The target is the ribonuclease P protein component from Eubacteriales.

Target sequence: MKFRAIRENHLYQKAYAKGKRAVMPSVAVYLLPDYAAKRLAKAHPAKQTVNRIGLTVSKKLGGAVVRSRTRRILREGLRTLMKERPMKTGFLIVIAARAAALPKKSTEIRRELEVAFEKLGMFK

Starting binder, a nanobody numbered sequentially along its chain: QVQLQESGGGLVAAGGSLRLSCAASGNTFSIDDMGWYRQAPGKERELVASISKGGKPDYADSVKGRFTISRDNAKNTVYLAMASLKPEDTAVYYCAAFVYFGPSGGYNYDIELEYWGQGTQVTVSS

Computed backbone of the complex, before any changes:
């Protein structure tokens, strides 16, 4: 399952400010209904709602190699979770890495995301 | 808001050289990091090289000593000079640009926007 990226600063700001939050040891997850969900669904070839995903890894956590690996394990953890457990769509989802994520594997991240999304009521 | 266009891909013999270019357009003043990623069939997309606005490069171990990233901020263009190419370097190469906002820029939270080109094929024949 492929997801769309959040491409605008103000959408991140809205998710952080108004979204529901679940904080795990290695990630923090922010969830906000996407105002553009109907417009995006109409533009989608299959006429379905989608989620828009923002992944953030603070520059304070490391250099480009470290941050790129961390984004990859976040993305892979999310991708494998969404493939196994169907999720609700039509949301802005921001996943921020915490320092504890750096030594983790994507399977550990997936487990934390599963708990976070369970708390946020995101599974079908 | 930022568009990226790669060029310079193609077919090259092992041991050969190739130079990739990526021109950025749009809101280019906001771009912090630029870089090159690659994806071989059946593999995950991986970082090849990154370069900061200040010109500081960072390389994957697999390409150190063979590839050189450089950046021309006046032209909003990033380059990847690839030398001593191996068949293992065969992949689609993607240009990436990253825009960061965070406490150092007066924001309360870290925000990361990422932009990608459509990719250019590099094929290294033995």
């Amino acid at each position: 399952m492929k997801f769309r990226a959040i491409r605008e600063n103000h959408l991140y700001q809205k998710a952080y400010a108004k979204g529901k939050r679940a904080v795990m040891p290695s990630v923090a997850v922010y969830l906000l209904p996407d105002y553009a969900a109907k417009r995006l669904a109409k533009a989608h070839p299959a006429k379905q709602t989608v989620n828009r995903i923002g992944l953030t890894v603070s520059k304070k956590l490391g250099g480009a190699v470290v941050r790129s690996r961390t984004r990859r394990i976040l993305r892979e953890g999310l991708r494998t979770l969404m493939k196994e457990r169907p999720m609700k769509t039509g949301f802005l989802i921001v996943i921020a890495a915490r320092a504890a994520a750096l030594p983790k594997k994507s399977t550990e991240i997936r487990r934390e995301l599963e708990v976070a999304f369970e708390k946020l009521g995101m599974f079908k | 808001q930022v568009q990226l266009q790669e060029s310079g891909g193609g077919l090259v013999a092992a041991g050969g050289s190739l130079r990739l270019s990526c021109a950025a357009s749009g809101n280019t003043f906001s771009i912090d990091d630029m870089g090159w990623y690659r994806q071989a069939p059946g593999k995950e997309r991986e970082l090849v090289a990154s370069i900061s606005k200040g010109g500081k490069p960072d390389y994957a171990d697999s390409v150190k000593g063979r590839f050189t990233i450089s950046r021309d901020n006046a032209k909003n263009t990033v380059y990847l000079a690839m030398a001593s190419l191996k068949p293992e370097d065969t992949a689609v190469y993607y240009c990436a640009a990253f825009v960061y906002f965070g406490p150092s820029g007066g924001y309360n939270y870290d925000i990361e926007l990422e932009y990608w080109g459509q990719g250019t094929q590099v094929t290294v024949s033995s």

Every structure and every binding outcome described here is a computed estimate, not a measurement, and would need experiments to confirm it.

## Variant 1: E114→Y

According to the prediction, the E114→Y variant binds the target no differently from the running best, which here is the starting binder and stays in place. E114, late in CDR3, forms a salt bridge with the target's R75. Y114 has no charge to offer and only grazes R7 and R75. Elsewhere, the binder's D33 picks up a salt bridge with K59, Y107 packs against Y16 and Y109 against A28, which may offset the loss.

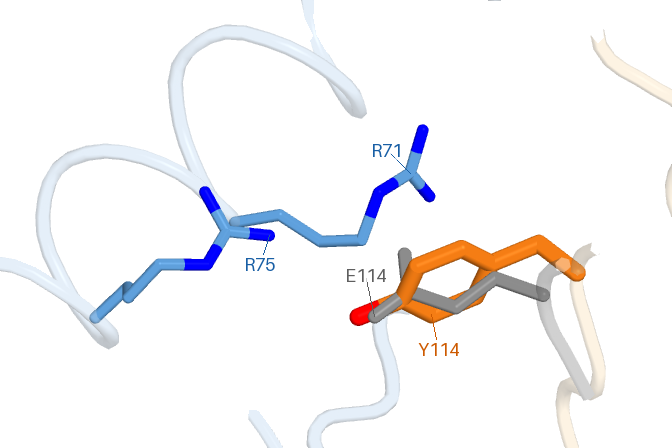
E114→Y in close-up near target residues R71 and R75, with the old side chain gray, the new one orange and the target blue. In every panel, a dashed line is a polar contact in that particular model; the text follows the consensus of the predictions, so the two can differ.

## Variant 2: D110→N

D110→N likely makes the binder much looser than the running best, so it is not carried forward. D110, in CDR3, makes a hydrogen bond to Y16 through its backbone, while its side chain hydrogen-bonds to S58 on a target loop and packs against it. The model cannot place N110 with confidence, so its new contacts are unknown. Asparagine is close to aspartate in size and still polar, and the contacts alone do not explain so large a predicted drop.

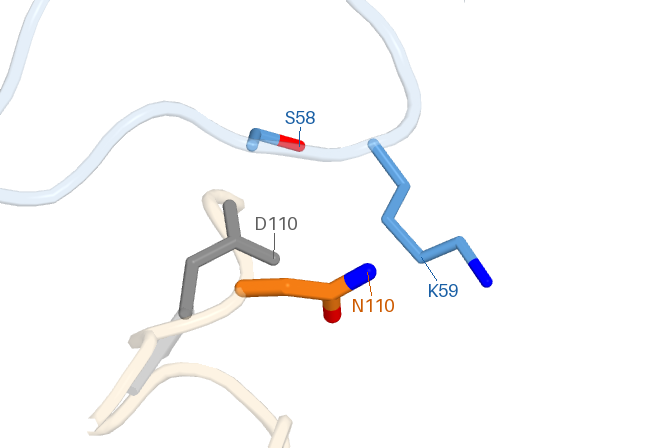
D110→N in close-up, with target residues S58 and K59.

## Variant 3: D58→E

The predicted outcome of D58→E for engagement of the target is a plain improvement, and the variant becomes the running best. D58, in CDR2, hydrogen-bonds through its side chain to the backbone of A64 and V65 and packs on both. E58 keeps the bond to A64's backbone, gives up the one to V65, and packs on G63 and A64. The charge is unchanged, so the gain probably comes from the longer side chain settling differently against this small-residue patch.

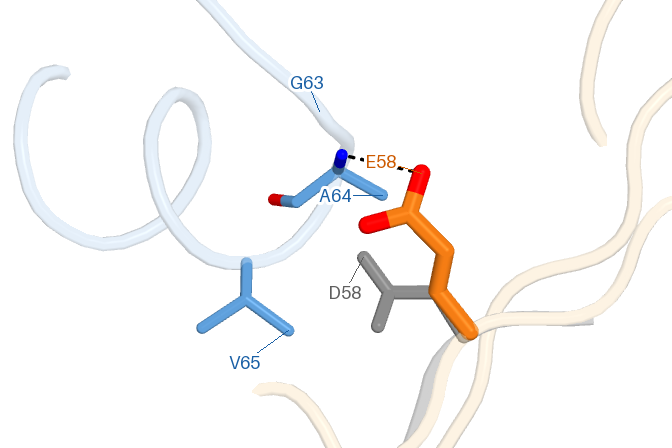
D58→E in close-up, with target residues G63, A64 and V65.

## Variant 4: D33→G

The binder bearing D33→G is predicted to stick to the target worse than the running best, which stays as it was. D33, in CDR1, forms a salt bridge with R67 on a target helix. G33 has no side chain and makes no lasting contact with the target. The binder's Y100 also loses its hydrogen bond to R67. Removing a negative charge that faces an arginine is the likely reason for the loss.

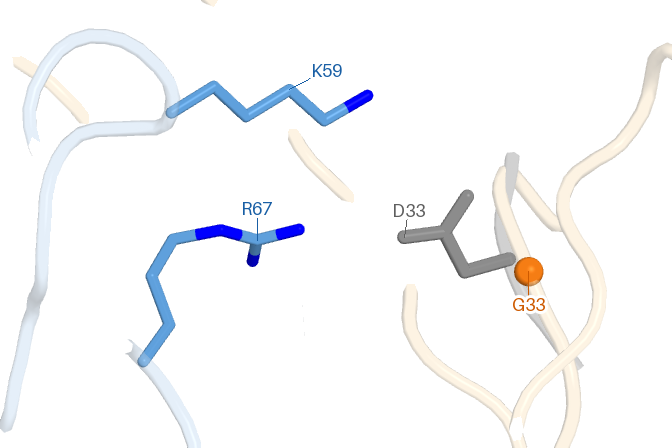
D33→G in close-up, with target residues K59 and R67.

## Variant 5: F101→W

F101→W is classed as neutral for predicted affinity, and the running best does not change. F101, in CDR3, packs on the target's N9, and W101 does the same. Both side chains are aromatic, so the larger ring of tryptophan seems to be accommodated here without adding anything.

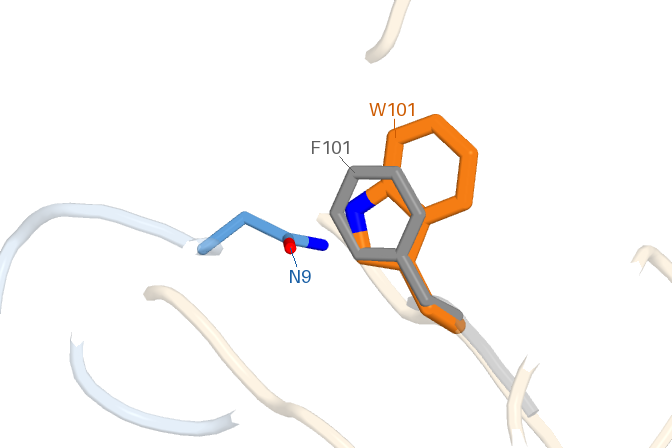
F101→W in close-up, with target residue N9.

## Variant 6: Y100→D

With Y100→D in place, the binder is predicted to hold the target far more loosely, and the substitution is dropped. Y100, in CDR3, packs on K59 and hydrogen-bonds to R67. D100 has no confidently modelled position. A negative charge among basic residues might look attractive, but aspartate is small and lacks the aromatic ring that lies against K59, which probably matters more.

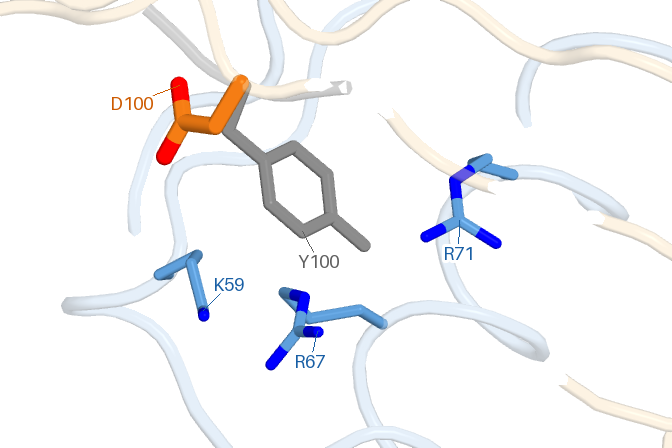
Y100→D in close-up, laid onto the earlier design's pose, with target residues K59, R67 and R71.

## Variant 7: F101→L

According to the prediction, the F101→L variant binds the target worse than the running best, which is kept. L101 still packs on N9, as F101 does, so the main contact survives in kind. The binder's L113, further along CDR3, no longer packs on R7. Leucine is greasy but not aromatic, and the missing ring is a plausible cause.

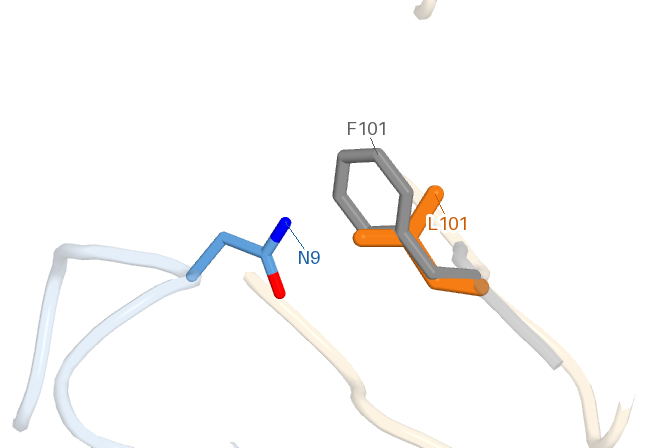
F101→L in close-up, with target residue N9.

## Variant 8: E58→D with L113→I

E58→D and L113→I together likely make a far looser binder than the running best, and neither is carried forward. D58 returns to hydrogen-bonding the backbone of A64 and V65, now packing on V65. L113, near the end of CDR3, packs on R7, E8 and Y12; I113 keeps only R7. The binder's D110 loses its backbone hydrogen bond to Y16, and F98 its packing on R71, while Y37 gains a hydrogen bond to S68. Shortening residue 58 undoes an earlier predicted gain, but the pair cannot be separated here.

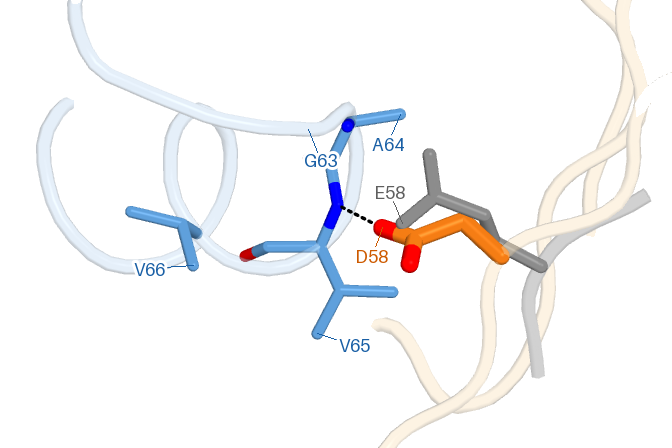
E58→D in close-up, with target residues G63, A64, V65 and V66.

## Variant 9: I111→A with L113→I

The predicted outcome of I111→A and L113→I for engagement of the target is a large improvement, and both enter the running best. I111, in CDR3, packs on N9, Y12 and Y16; A111 touches only Y12. I113 packs on R7, E8 and Y12, just as L113 did. The binder's Y109 now hydrogen-bonds to N9 and packs on N9 and Q13. One reading is that the smaller alanine leaves room for Y109, though the credit belongs to the pair.

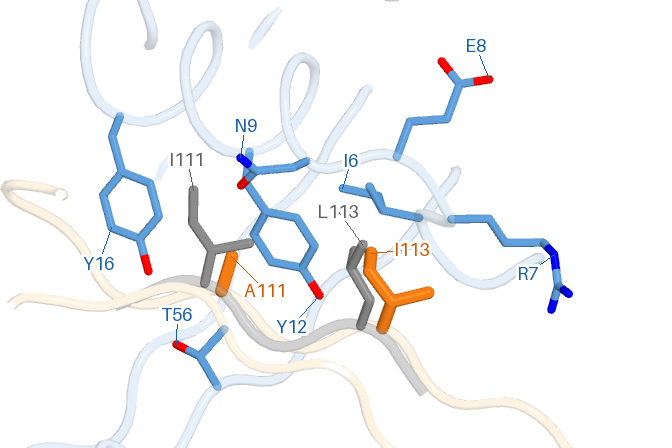
L113→I and I111→A in close-up, with target residues I6, R7, E8, N9, Y12, Y16 and T56.

## Variant 10: S50→N

The binder bearing S50→N is predicted to stick to the target better than the running best, and it takes over that role. S50, in CDR2, only grazes A64, whereas N50 packs on it. Some contacts disappear elsewhere: Y37's hydrogen bond to R71, E58's to the backbone of V65, and E114's salt bridge with R71. The larger side chain probably covers A64 better, and that appears to outweigh the losses.

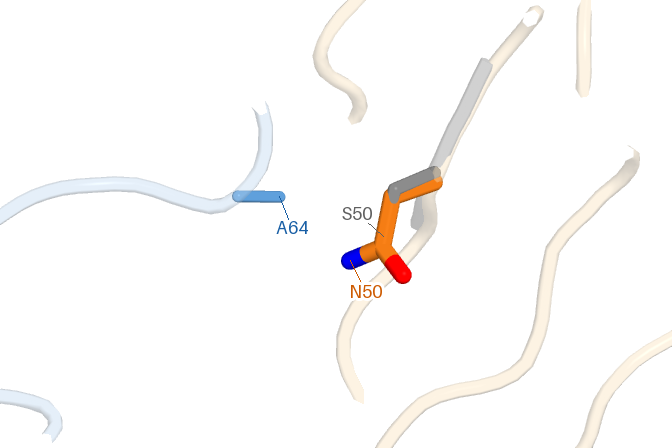
S50→N in close-up, with target residue A64.

## Variant 11: E112→D with Y115→Q

E112→D and Y115→Q together are classed as reducing predicted affinity, and the running best stands. E112, in CDR3, hydrogen-bonds to Y12 through its backbone; its side chain hydrogen-bonds to the backbone of V57, packs on T56 and R71, and forms a salt bridge with R71. D112 keeps the bond to Y12 and the salt bridge but loses the rest. Residue 115 makes only slight contact with R7 as either tyrosine or glutamine. The shorter acid may reach less of the target, but this pair cannot show which substitution is responsible.

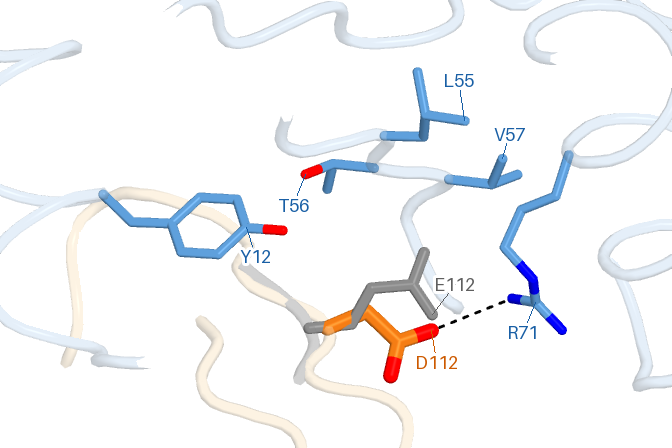
E112→D in close-up, with target residues Y12, L55, T56, V57 and R71.

## Variant 12: F101→L

With F101→L tried again, now on the improved binder, the prediction is a much looser hold on the target, and F101 stays. L101 again packs on N9. This time the binder's Y109 loses its own packing on N9. The absence of an aromatic ring at 101 remains the likeliest reason, and here its effect seems to extend to a neighboring contact.

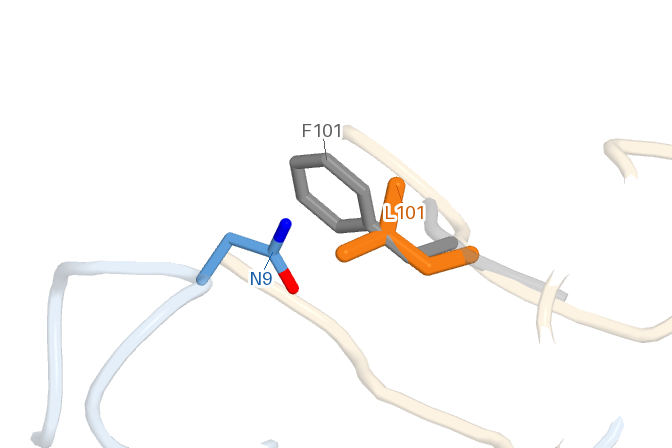
F101→L in close-up on the later binder, with target residue N9.

## Variant 13: D110→G

According to the prediction, the D110→G variant binds the target about as well as the running best, which is left unchanged. G110 keeps the backbone hydrogen bond to Y16 but has no side chain to reach S58. The binder's Y109 loses its contacts with N9 and Q13, while S104 gains a hydrogen bond to Q13 and Y107 packs on Y16 and A17. These gains may balance the losses. Why glycine is tolerated here when asparagine fared so badly on the starting binder is not clear from the contacts.

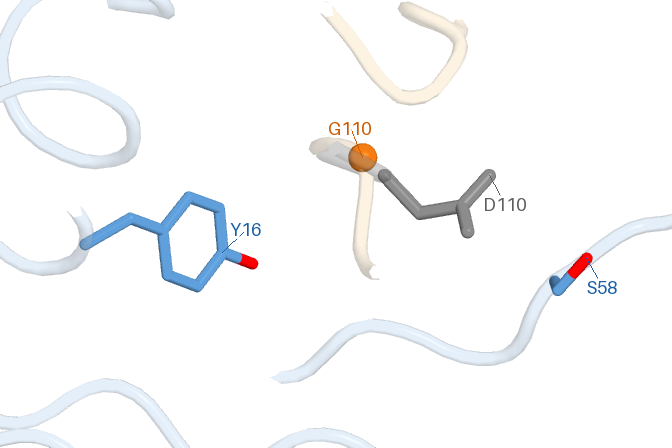
D110→G in close-up, with target residues Y16 and S58.

## Variant 14: D33→G with I113→R

D33→G and I113→R together likely make a far looser binder than the running best, and both are rejected. D33 gives up its salt bridge with R67, and I113 its packing on R7, E8 and Y12. Neither G33 nor R113 is placed with confidence. Losing D33's charge probably hurts, as it seemed to before, and an arginine beside the target's R7 risks repulsion. The shares of the two cannot be told apart.

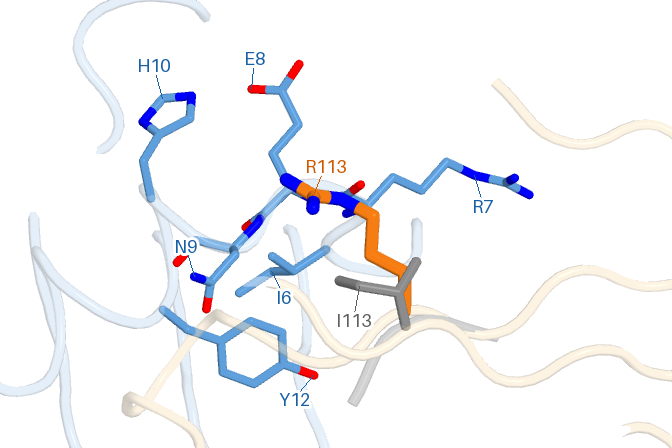
I113→R in close-up, laid onto the earlier design's pose, with target residues I6, R7, E8, N9, H10 and Y12.

## Variant 15: N50→S with E58→D

The predicted outcome of N50→S and E58→D for engagement of the target is a loss, so N50 and E58 remain. S50 merely grazes A64, which N50 packs on. D58 hydrogen-bonds to the backbone of A64 and V65 and packs on V65, giving up G63. The binder's Y100 loses its hydrogen bond to R67, and E112 its contacts with T56 and V57. Both CDR2 side chains become smaller, which fits the earlier predicted gains at each position.

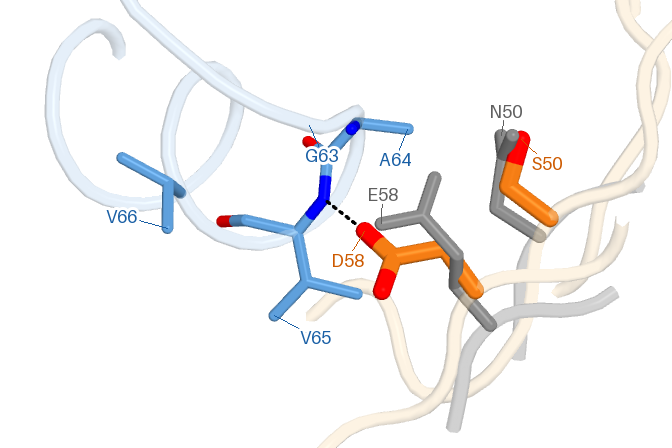
E58→D and N50→S in close-up, with target residues G63, A64, V65 and V66.

## Variant 16: E112→D

The binder bearing E112→D alone is predicted to stick to the target as well as the running best, which does not change. D112 keeps nearly everything E112 had: the backbone bond to Y12, the hydrogen bond to V57's backbone, the packing on T56 and the salt bridge with R71. Only the packing on R71 goes. With the negative charge preserved, the shorter side chain seems sufficient. The earlier loss alongside Y115→Q therefore probably depended on Q115 or on the combination.

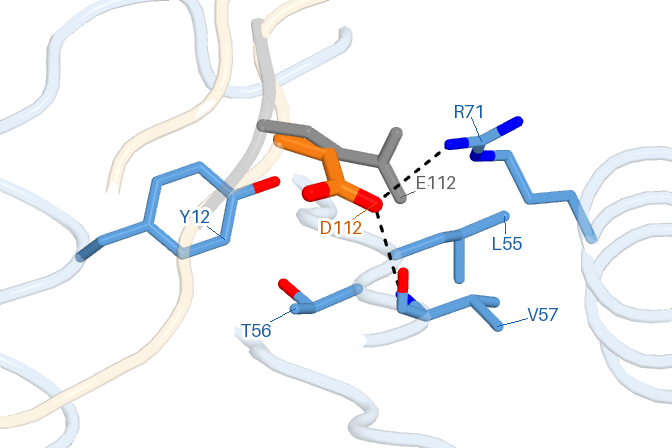
E112→D in close-up as a single substitution, with target residues Y12, L55, T56, V57 and R71.

## Variant 17: F98→A

F98→A is classed as strongly reducing predicted affinity, and F98 is retained. F98, at the start of CDR3, has only a slight contact with R71, and A98 has no steady one. The wider changes are greater: D33 loses its salt bridge with R67, and Y109 its contacts with N9. The direct contact is too small to explain the result, so the bulky ring may matter mainly by supporting the binder's own loops.

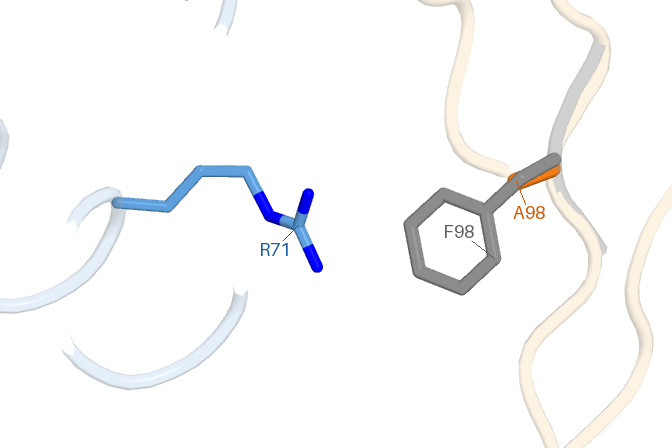
F98→A in close-up, with target residue R71.

## Variant 18: I113→E

With I113→E in place, the binder is predicted to hold the target far more loosely, and I113 stays. I113 packs on R7, E8 and Y12, while E113 cannot be placed with confidence. A charged side chain is a poor replacement for a greasy one in a packed spot, and E8 is close enough to make a negative charge unwelcome.

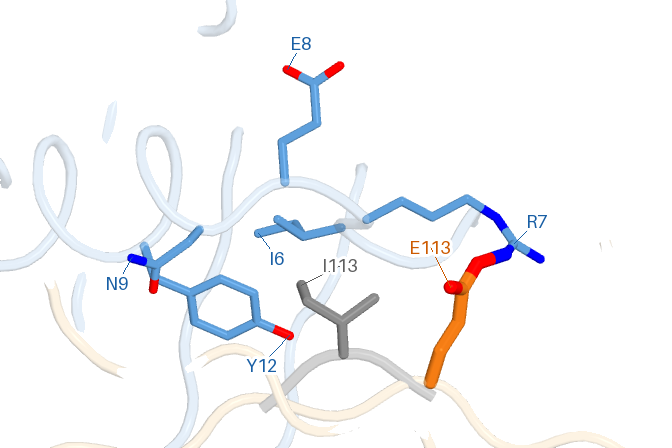
I113→E in close-up, with target residues I6, R7, E8, N9 and Y12.

## The overall best

The best binder overall carries D58→E, I111→A, L113→I and S50→N, and is predicted to bind far better than the starting one: QVQLQESGGGLVAAGGSLRLSCAASGNTFSIDDMGWYRQAPGKERELVANISKGGKPEYADSVKGRFTISRDNAKNTVYLAMASLKPEDTAVYYCAAFVYFGPSGGYNYDAEIEYWGQGTQVTVSS

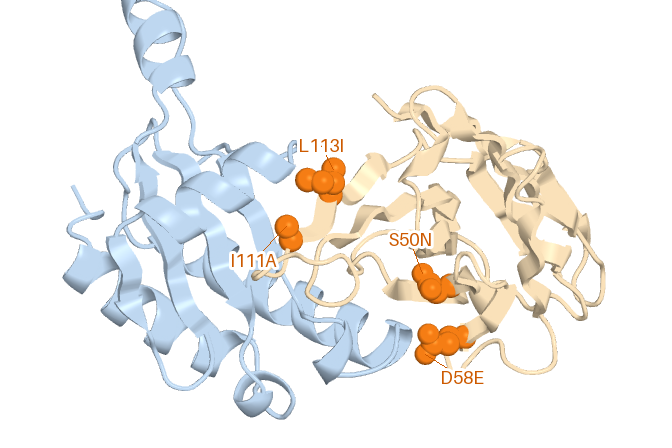
The whole final complex, with the target pale blue, the binder pale orange and the side chains that differ from the start shown as orange spheres.

## What this target wants from a binder

The predictions favor a CDR3 that lays aromatic and greasy side chains along the target's helices, with acids placed to meet its arginines. Position 100 should stay tyrosine, which packs on K59 and bonds to R67; aspartate fails there. Position 101 wants an aromatic ring against N9: phenylalanine and tryptophan look equivalent, and leucine loses both times. F98 is worth keeping despite its slight contact.

Position 113 wants a greasy side chain against R7, E8 and Y12. Glutamate does badly alone, and arginine does badly alongside D33→G. Isoleucine at 113 and alanine at 111 are favored as a pair; neither has been isolated.

Among the acids, D33 deserves protection for its salt bridge with R67. Position 112 needs a negative charge near R71, and aspartate serves about as well as glutamate. E114 looks replaceable, at least by tyrosine on the starting binder. Position 110 is less settled: asparagine is strongly disfavored on the starting binder, yet glycine is tolerated on the later one.

In CDR2, the small-residue patch around A64 favors somewhat larger polar side chains, asparagine at 50 and glutamate at 58. Shrinking both together is predicted to cost affinity. The things to avoid are losing the rings at 98, 100 and 101, putting charge at 113, and removing the acid at 33.